A nanobody against a Dyadobacter alkalitolerans response regulator

The target was a response regulator from Dyadobacter alkalitolerans, or possibly one domain of it.

Target sequence: MFIKTLLKMHILIAEDDQDDQEIIKLALDRLDVNISLKMVENGQQALDYLSLLADDQLPCMAILDMNMPVMNGLQTLELMNAQQRCKQIPKVIFSTSDSADYKAKSLDHGAVDYVVKPLSLKEFVVCLDKMIDYCRGK

Starting nanobody, numbered sequentially along the chain: QVQLQESGGGLVQAGGSLRLSCAVSGITFSEAALYWYRQAPGKQRELVAIIDNLGRPNYADSAKGRFTISRDNTKNTVYLQMDNLKPEDTAVYYCNALINSRDYWGQGTQVTVSS

The predicted pose of the binder on its target:
Amino acid sequence: MFIKTLLKMHILIAEDDQDDQEIIKLALDRLDVNISLKMVENGQQALDYLSLLADDQLPCMAILDMNMPVMNGLQTLELMNAQQRCKQIPKVIFSTSDSADYKAKSLDHGAVDYVVKPLSLKEFVVCLDKMIDYCRGK
Amino acid sequence: QVQLQESGGGLVQAGGSLRLSCAVSGITFSEAALYWYRQAPGKQRELVAIIDNLGRPNYADSAKGRFTISRDNTKNTVYLQMDNLKPEDTAVYYCNALINSRDYWGQGTQVTVSS
Repeated sequence: MFIKTLLKMHILIAEDDQDDQEIIKLALDRLDVNISLKMVENGQQALDYLSLLADDQLPCMAILDMNMPVMNGLQTLELMNAQQRCKQIPKVIFSTSDSADYKAKSLDHGAVDYVVKPLSLKEFVVCLDKMIDYCRGK
Repeated sequence: QVQLQESGGGLVQAGGSLRLSCAVSGITFSEAALYWYRQAPGKQRELVAIIDNLGRPNYADSAKGRFTISRDNTKNTVYLQMDNLKPEDTAVYYCNALINSRDYWGQGTQVTVSS
């Protein structure tokens, strides 16, 4: 049975910007890893997706853009951590801002990391490689 | 290259039924998780149903009891049987697949439910 490999080894990414979605996909291609990406466009879509999954189908981590319409990354982080089944999922906030305040709030609310979005594809590859260690280190 | 092609949409009276199909090529279909989404004018795209590679279905509250997702691995096709349709079900319906480290989308098929 293969569901554990595909669904357990997938990353949930909440990102509303199509250019950022595409860069993330390209960066993962360069890493040549066998980890699937499930893309959603805001925090509400992320929660809806998670709510329809069985516990053994949950993603191995979530990457949450800070700024999204409807429900932003911090709100999403807080609501995931309020649910026991989602609390165990490592959550990284991915933001264009290097604000110390946003970083402190994100970590205080249970993000395992706060990562500033880089400017180039090469830097995205490095960033993603580090972030997906949360799936590798489980 | 991966292609997803939806079909089966159209105009139907309230209370009627439609069966949507999504033919998938360029992947090992039996390993994919398959999804149906819909998007009404002026609204966010919403998840309607999931079927995993083991055939386990899950449904959004708006779909439970009326819609049935299924898959046929011999035809590389995922289906959405929609019964007792309501005007609120009017939307473009999208097929979505998660496989080979990627999230793939079809172009969508229009479903219009008239009162």

Every structure and every judgment of binding here came from prediction, and nothing was measured.

The first candidate, N53Y/D103S, ranked lower than the starting design. The binder's Asp103, in CDR3, had formed a salt bridge with the target's Lys38, while Asn53 in CDR2 only grazed the target's Leu6. With both replaced, the complex could not be modelled reliably. Serine cannot supply the charge that paired with the lysine, and tyrosine needs much more room than asparagine, so either substitution could have been responsible. The starting design remained the parent.

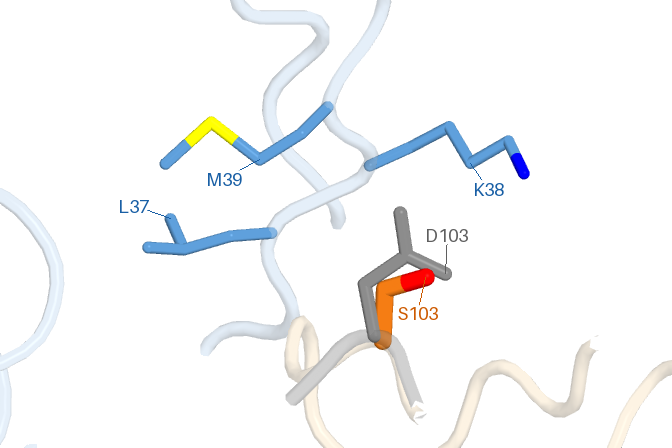
D103S laid onto the parent's pose near the target's Leu37, Lys38 and Met39, with the old side chain gray, the new one orange and the target's residues blue. In every panel, a dashed line is a polar contact in that particular model; only those that persist from model to model count as bonds in the text.

D52Y also ranked lower and was dropped. In the parent, Asp52 of CDR2 was hydrogen bonded to Gln57 on a target helix, a natural pairing of carboxylate and amide. The tyrosine version had no dependable placement on the target. Its hydroxyl can hydrogen bond too, but sits at the far end of a large ring, which probably did not fit where the short aspartate had.

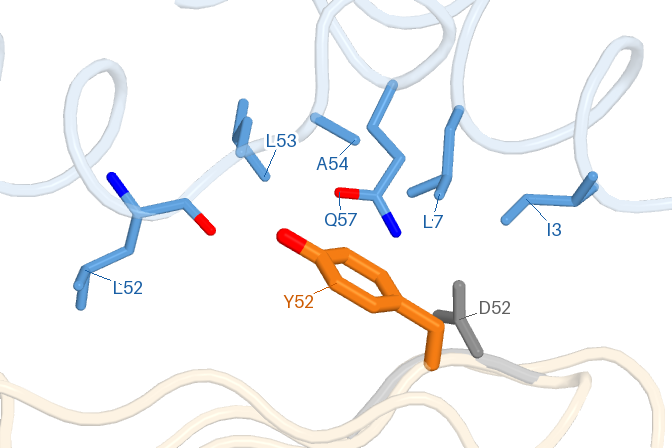
D52Y laid onto the parent's pose, with the target's Leu7, Leu52, Leu53 and Gln57 among the residues shown.

With S101T, the design ranked higher. Ser101 in CDR3 had made a hydrogen bond to the backbone of the target's Ile35. Threonine instead lay against the helical residues Leu28 and Asp29 and hydrogen bonded to Asp29. It keeps serine's hydroxyl and adds a methyl group, which plausibly suited a spot where a leucine sits beside an acid.

The effects spread beyond that residue. The binder's Asn100 gained a backbone-to-backbone hydrogen bond with Leu37 on a target strand, and its Arg102 gained a salt bridge with the target's Glu22. Meanwhile the binder's Tyr35 lost its hydrogen bond to the target's Tyr49, and Asp103 lost its bridge to Lys38. The gain may therefore have reflected a reseating of CDR3 as a whole. This candidate became the parent.

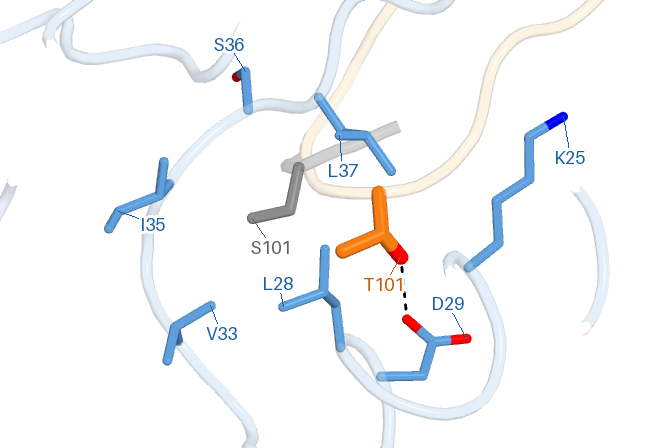
S101T beside the target's Leu28, Asp29, Ile35 and Leu37.

Y35W/I50F ranked far lower than this new parent. Tyr35 in CDR1 had rested against the target's Lys38, and Ile50 in CDR2 against the target's Tyr49 and Leu52. Both substitutions enlarged side chains that were already touching the target, and no convincing complex emerged. Crowding was a reasonable explanation, although the blame could not be assigned to one ring or the other. Neither was kept.

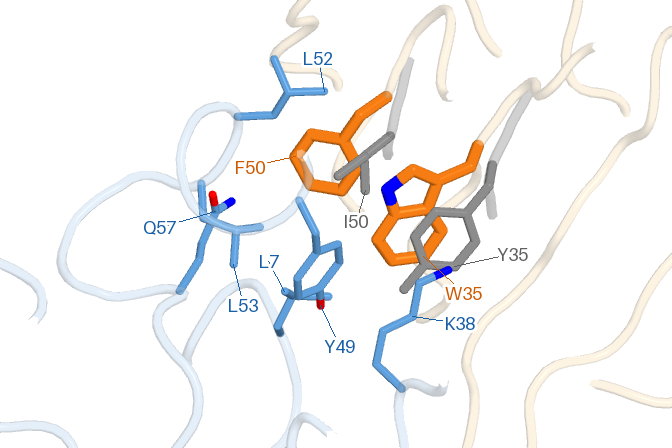
Y35W and I50F with the target's Lys38, Tyr49, Leu52 and neighboring residues.

The pair Y59N/L98Y ranked far lower as well, leaving the parent unchanged. Tyr59 in CDR2 had only brushed the target's Leu52, whereas Leu98 in CDR3 had sat against the target strand at Leu37 and Lys38. The candidate's binding mode was too uncertain to read contacts from. A tyrosine at 98 may have been too bulky to lie on that strand, but removing the ring at 59 might equally have disturbed the nanobody's own structure.

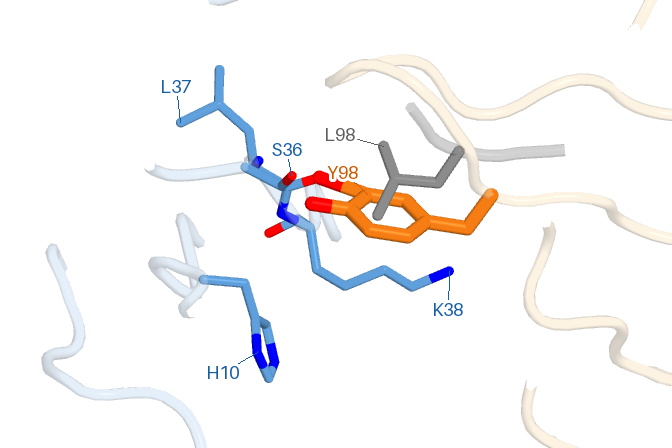
L98Y near the target's His10, Ser36, Leu37 and Lys38.

D52Y, now made on the parent carrying Thr101, ranked far lower and was discarded. The binder's Asp52 had still been hydrogen bonded to the target's Gln57, and once more the tyrosine left the pose unresolved. The same single substitution had now fared poorly in two backgrounds, strengthening the inference that this part of CDR2 had little room for an aromatic ring.

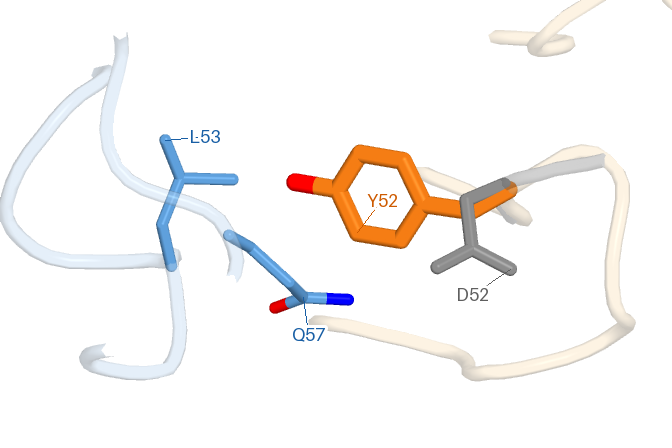
D52Y laid onto the parent's pose next to the target's Leu53 and Gln57.

N100T left the ranking essentially unchanged. Residue 100 of CDR3 met the target's Leu37 through a hydrogen bond between the two backbones, and threonine preserved that bond. Since the contact used main-chain atoms, it made sense that one small polar side chain could stand in for another. The parent kept Asn100.

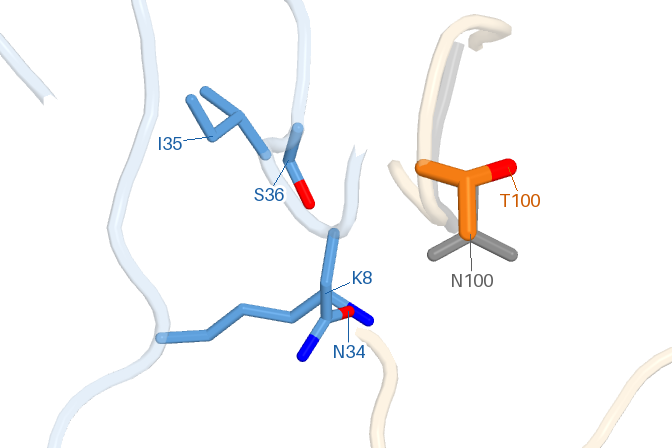
N100T near the target's Lys8, Asn34, Ile35 and Ser36.

For R102T, the ranking was lower. Arg102 in CDR3 had formed salt bridges with the target's Glu22 and Asp29, its long, positively charged side chain being well matched to those acids. Threonine, short and neutral, held no lasting contact with the target. The loss of that charge pairing was the simplest reading, and the arginine stayed.

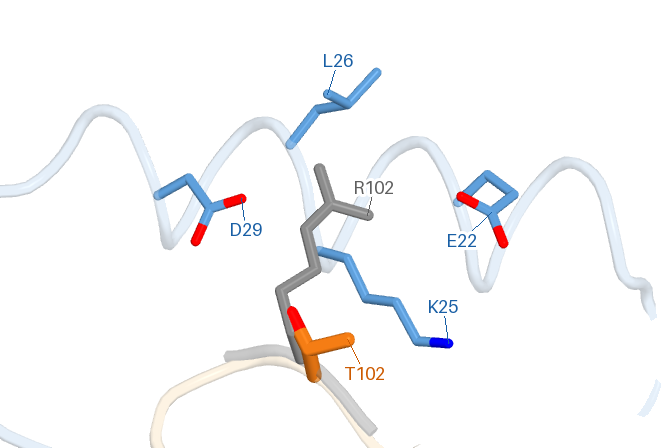
R102T facing the target's Glu22, Lys25, Leu26 and Asp29.

N96D ranked about level with the parent. Asn96 in CDR3 had been only lightly in touch with the target's Lys38, and aspartate turned this into a salt bridge. However, the binder's Asp103, which in this parent paired with the target's Lys25, lost that bridge. The two effects may have cancelled, a reminder that a new ion pair need not improve an interface overall. The substitution was not carried forward.

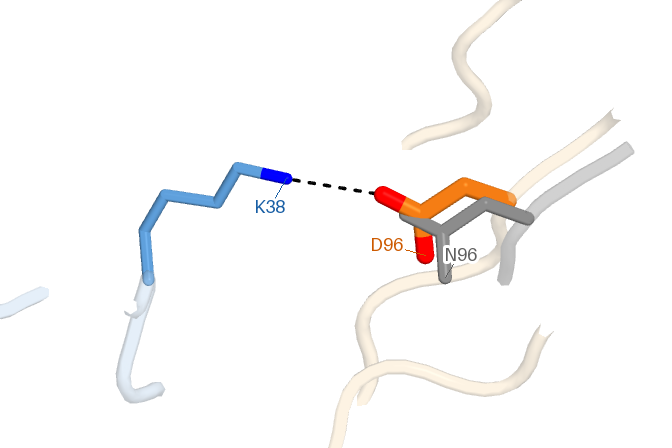
N96D and the target's Lys38.

N53P/N58T came out ranked far lower and was set aside. The binder's Asn53 had only skimmed the target's Lys8, but Asn58, also in CDR2, was closely engaged. It lay against the target's Leu52 and hydrogen bonded both to that residue's backbone and to Gln57. The candidate gave no trustworthy complex. Threonine is shorter and probably could not reproduce the amide's bonds, while proline restricts the backbone and could have distorted the loop. The two possibilities were not separated.

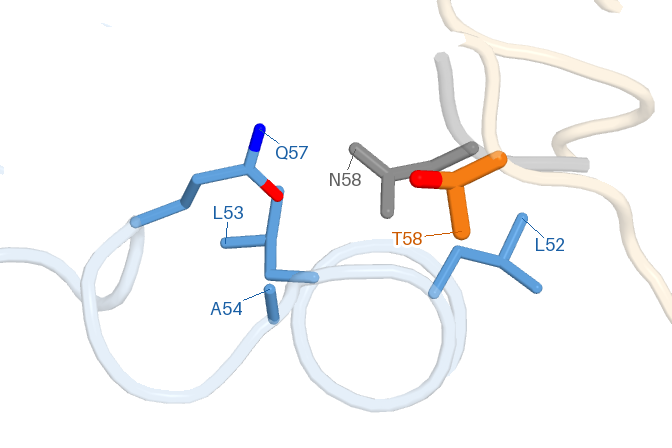
N58T beside the target's Leu52, Leu53, Ala54 and Gln57.

N100G ranked higher and became the parent. Glycine retained the main-chain hydrogen bond from binder position 100 to the target's Leu37, just as asparagine and threonine had. Elsewhere, the hydrogen bond between the binder's Asp52 and the target's Gln57 disappeared, so the contacts alone did not explain the improvement. Glycine can adopt backbone angles that are awkward for both of the other residues, and it may have let CDR3 meet the strand with less strain.

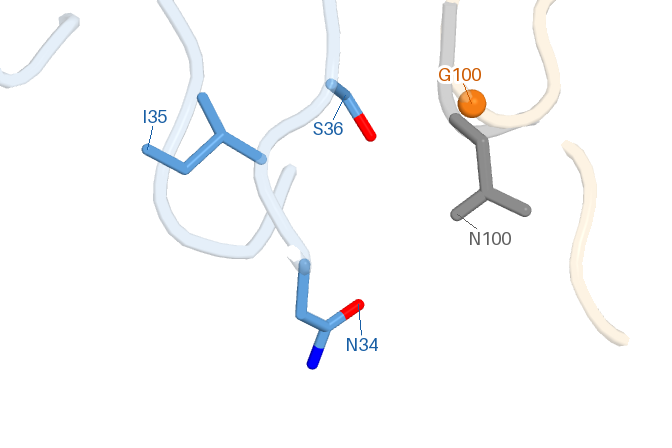
N100G near the target's Asn34, Ile35 and Ser36.

Against the parent carrying Gly100 and Thr101, R56W ranked far lower. Arg56 in CDR2 had made a salt bridge with the target's Asp56 and leaned on the adjacent Gln57. Tryptophan replaced a flexible, charged chain with a rigid, neutral ring system, and the nanobody could no longer be placed with confidence. Lost charge, added bulk or both could have accounted for this. The parent stood.

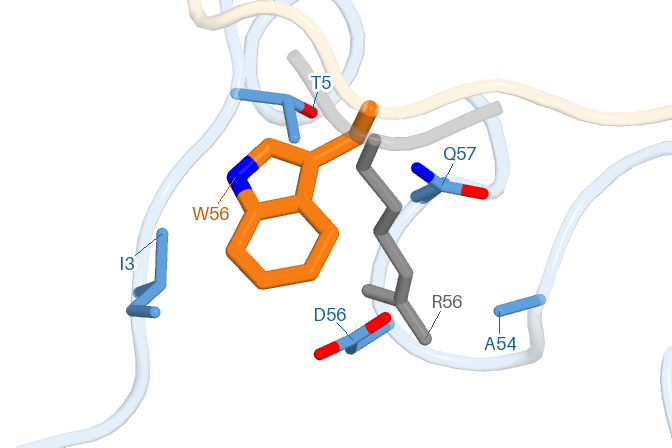
R56W among the target's Thr5, Ala54, Asp56 and Gln57.

R56K/R102A ranked lower and was not retained. Lysine at binder position 56 kept both the salt bridge to the target's Asp56 and the contact with Gln57, consistent with a preference for a long, basic side chain there. Arg102 had no persistent target contact in this parent, and neither did the alanine. The candidate even regained hydrogen bonds from the binder's Asp52 to Gln57 and from its Asn96 to the target's Lys38. The contacts thus offered no clear reason for the drop, and either substitution might have caused it.

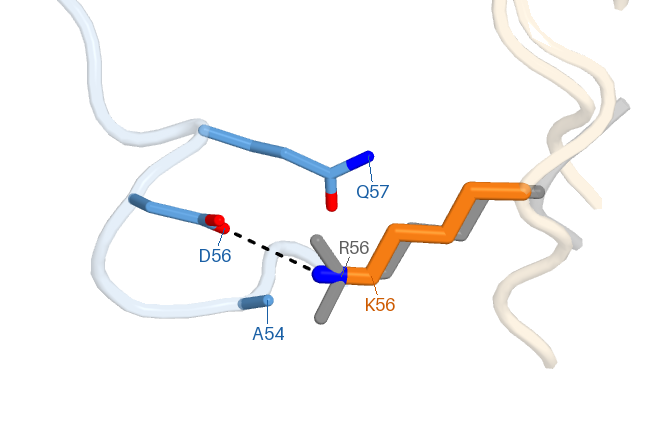
R56K with the target's Ala54, Asp56 and Gln57.

R102L on its own ranked far lower, so the parent was kept. Although the binder's Arg102 had not been steadily engaged with the target, leucine in its place left no credible pose. The nearby target surface, with Glu22, Lys25 and Asp29, is highly charged and a poor setting for a hydrophobic side chain. Every candidate that removed this arginine had ranked lower, suggesting that it contributed through longer-range attraction or the shape of CDR3 even when no salt bridge was seen.

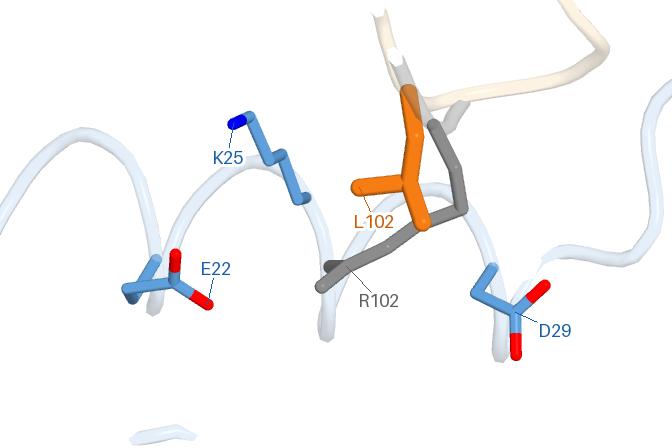
R102L opposite the target's Glu22, Lys25 and Asp29.

I50L/L98V ranked far higher and was adopted. In CDR2, Ile50 had contacted the target's Tyr49 and Leu52, whereas leucine contacted only Tyr49. In CDR3, Leu98 had lain against the target's Leu37 and Lys38, which the smaller valine touched only slightly. The gains appeared elsewhere: the binder's Tyr35 settled against Tyr49, its framework Gln44 met the target's Val70, and its Asn96 hydrogen bonded to Lys38. Reshaping one aliphatic side chain and trimming the other may have allowed the whole face to seat better. That would fit the poor showing of candidates with aromatic rings at these positions, though neither substitution was tested alone.

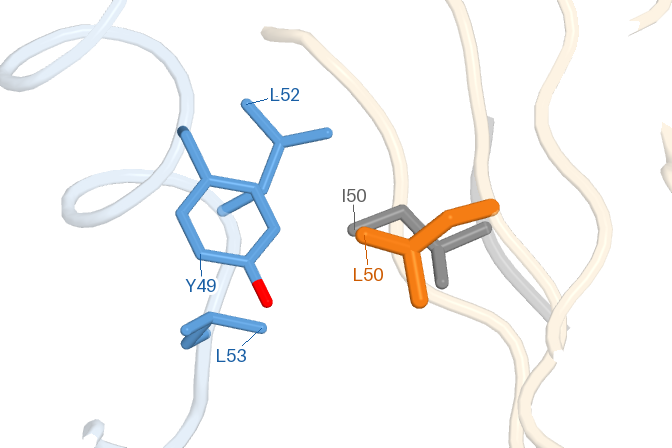
I50L beside the target's Tyr49, Leu52 and Leu53.

That candidate, carrying I50L/L98V/N100G/S101T relative to the starting nanobody, was the best of the run. It ranked far higher than the start, and its interface was predicted with confidence.

Final sequence: QVQLQESGGGLVQAGGSLRLSCAVSGITFSEAALYWYRQAPGKQRELVALIDNLGRPNYADSAKGRFTISRDNTKNTVYLQMDNLKPEDTAVYYCNAVIGTRDYWGQGTQVTVSS

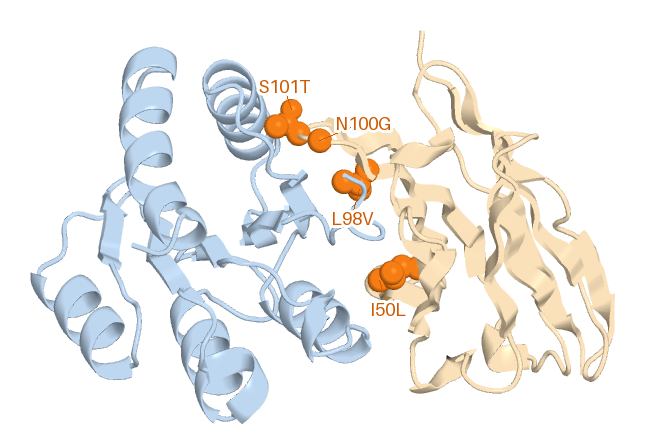
The whole final complex, with the target pale blue, the binder pale orange and the side chains that differ from the start as orange spheres.

Taken together, the predictions favored a binder that covered the target's Tyr49 and Leu52 with moderately sized side chains. The binder's Tyr35, Leu47 and Leu50 did this in the final model, while the amide of Asn58 bonded to the Leu52 backbone and to Gln57. Along the target strand, they favored glycine at binder position 100, with its backbone paired to Leu37, and the polar Tyr37 and Asn96 hydrogen bonding to Lys38. Valine at 98 was favored in combination with Leu50, and threonine at 101 suited the target's Leu28 and Asp29.

Around these contacts, the models favored complementary charges: the binder's Arg45 with the target's Glu41, Arg56 with Asp56, Arg102 with Asp29, and Asp103 with Lys25. They argued against tyrosine at binder position 52, tryptophan at 56 and neutral replacements for Arg102. Larger rings at 35, 50 and 98, and substitutions at 53 and 58, were also disfavored, though only on the evidence of paired changes. Predicted binding improved through small adjustments of shape and flexibility, and never through the addition of a large aromatic side chain.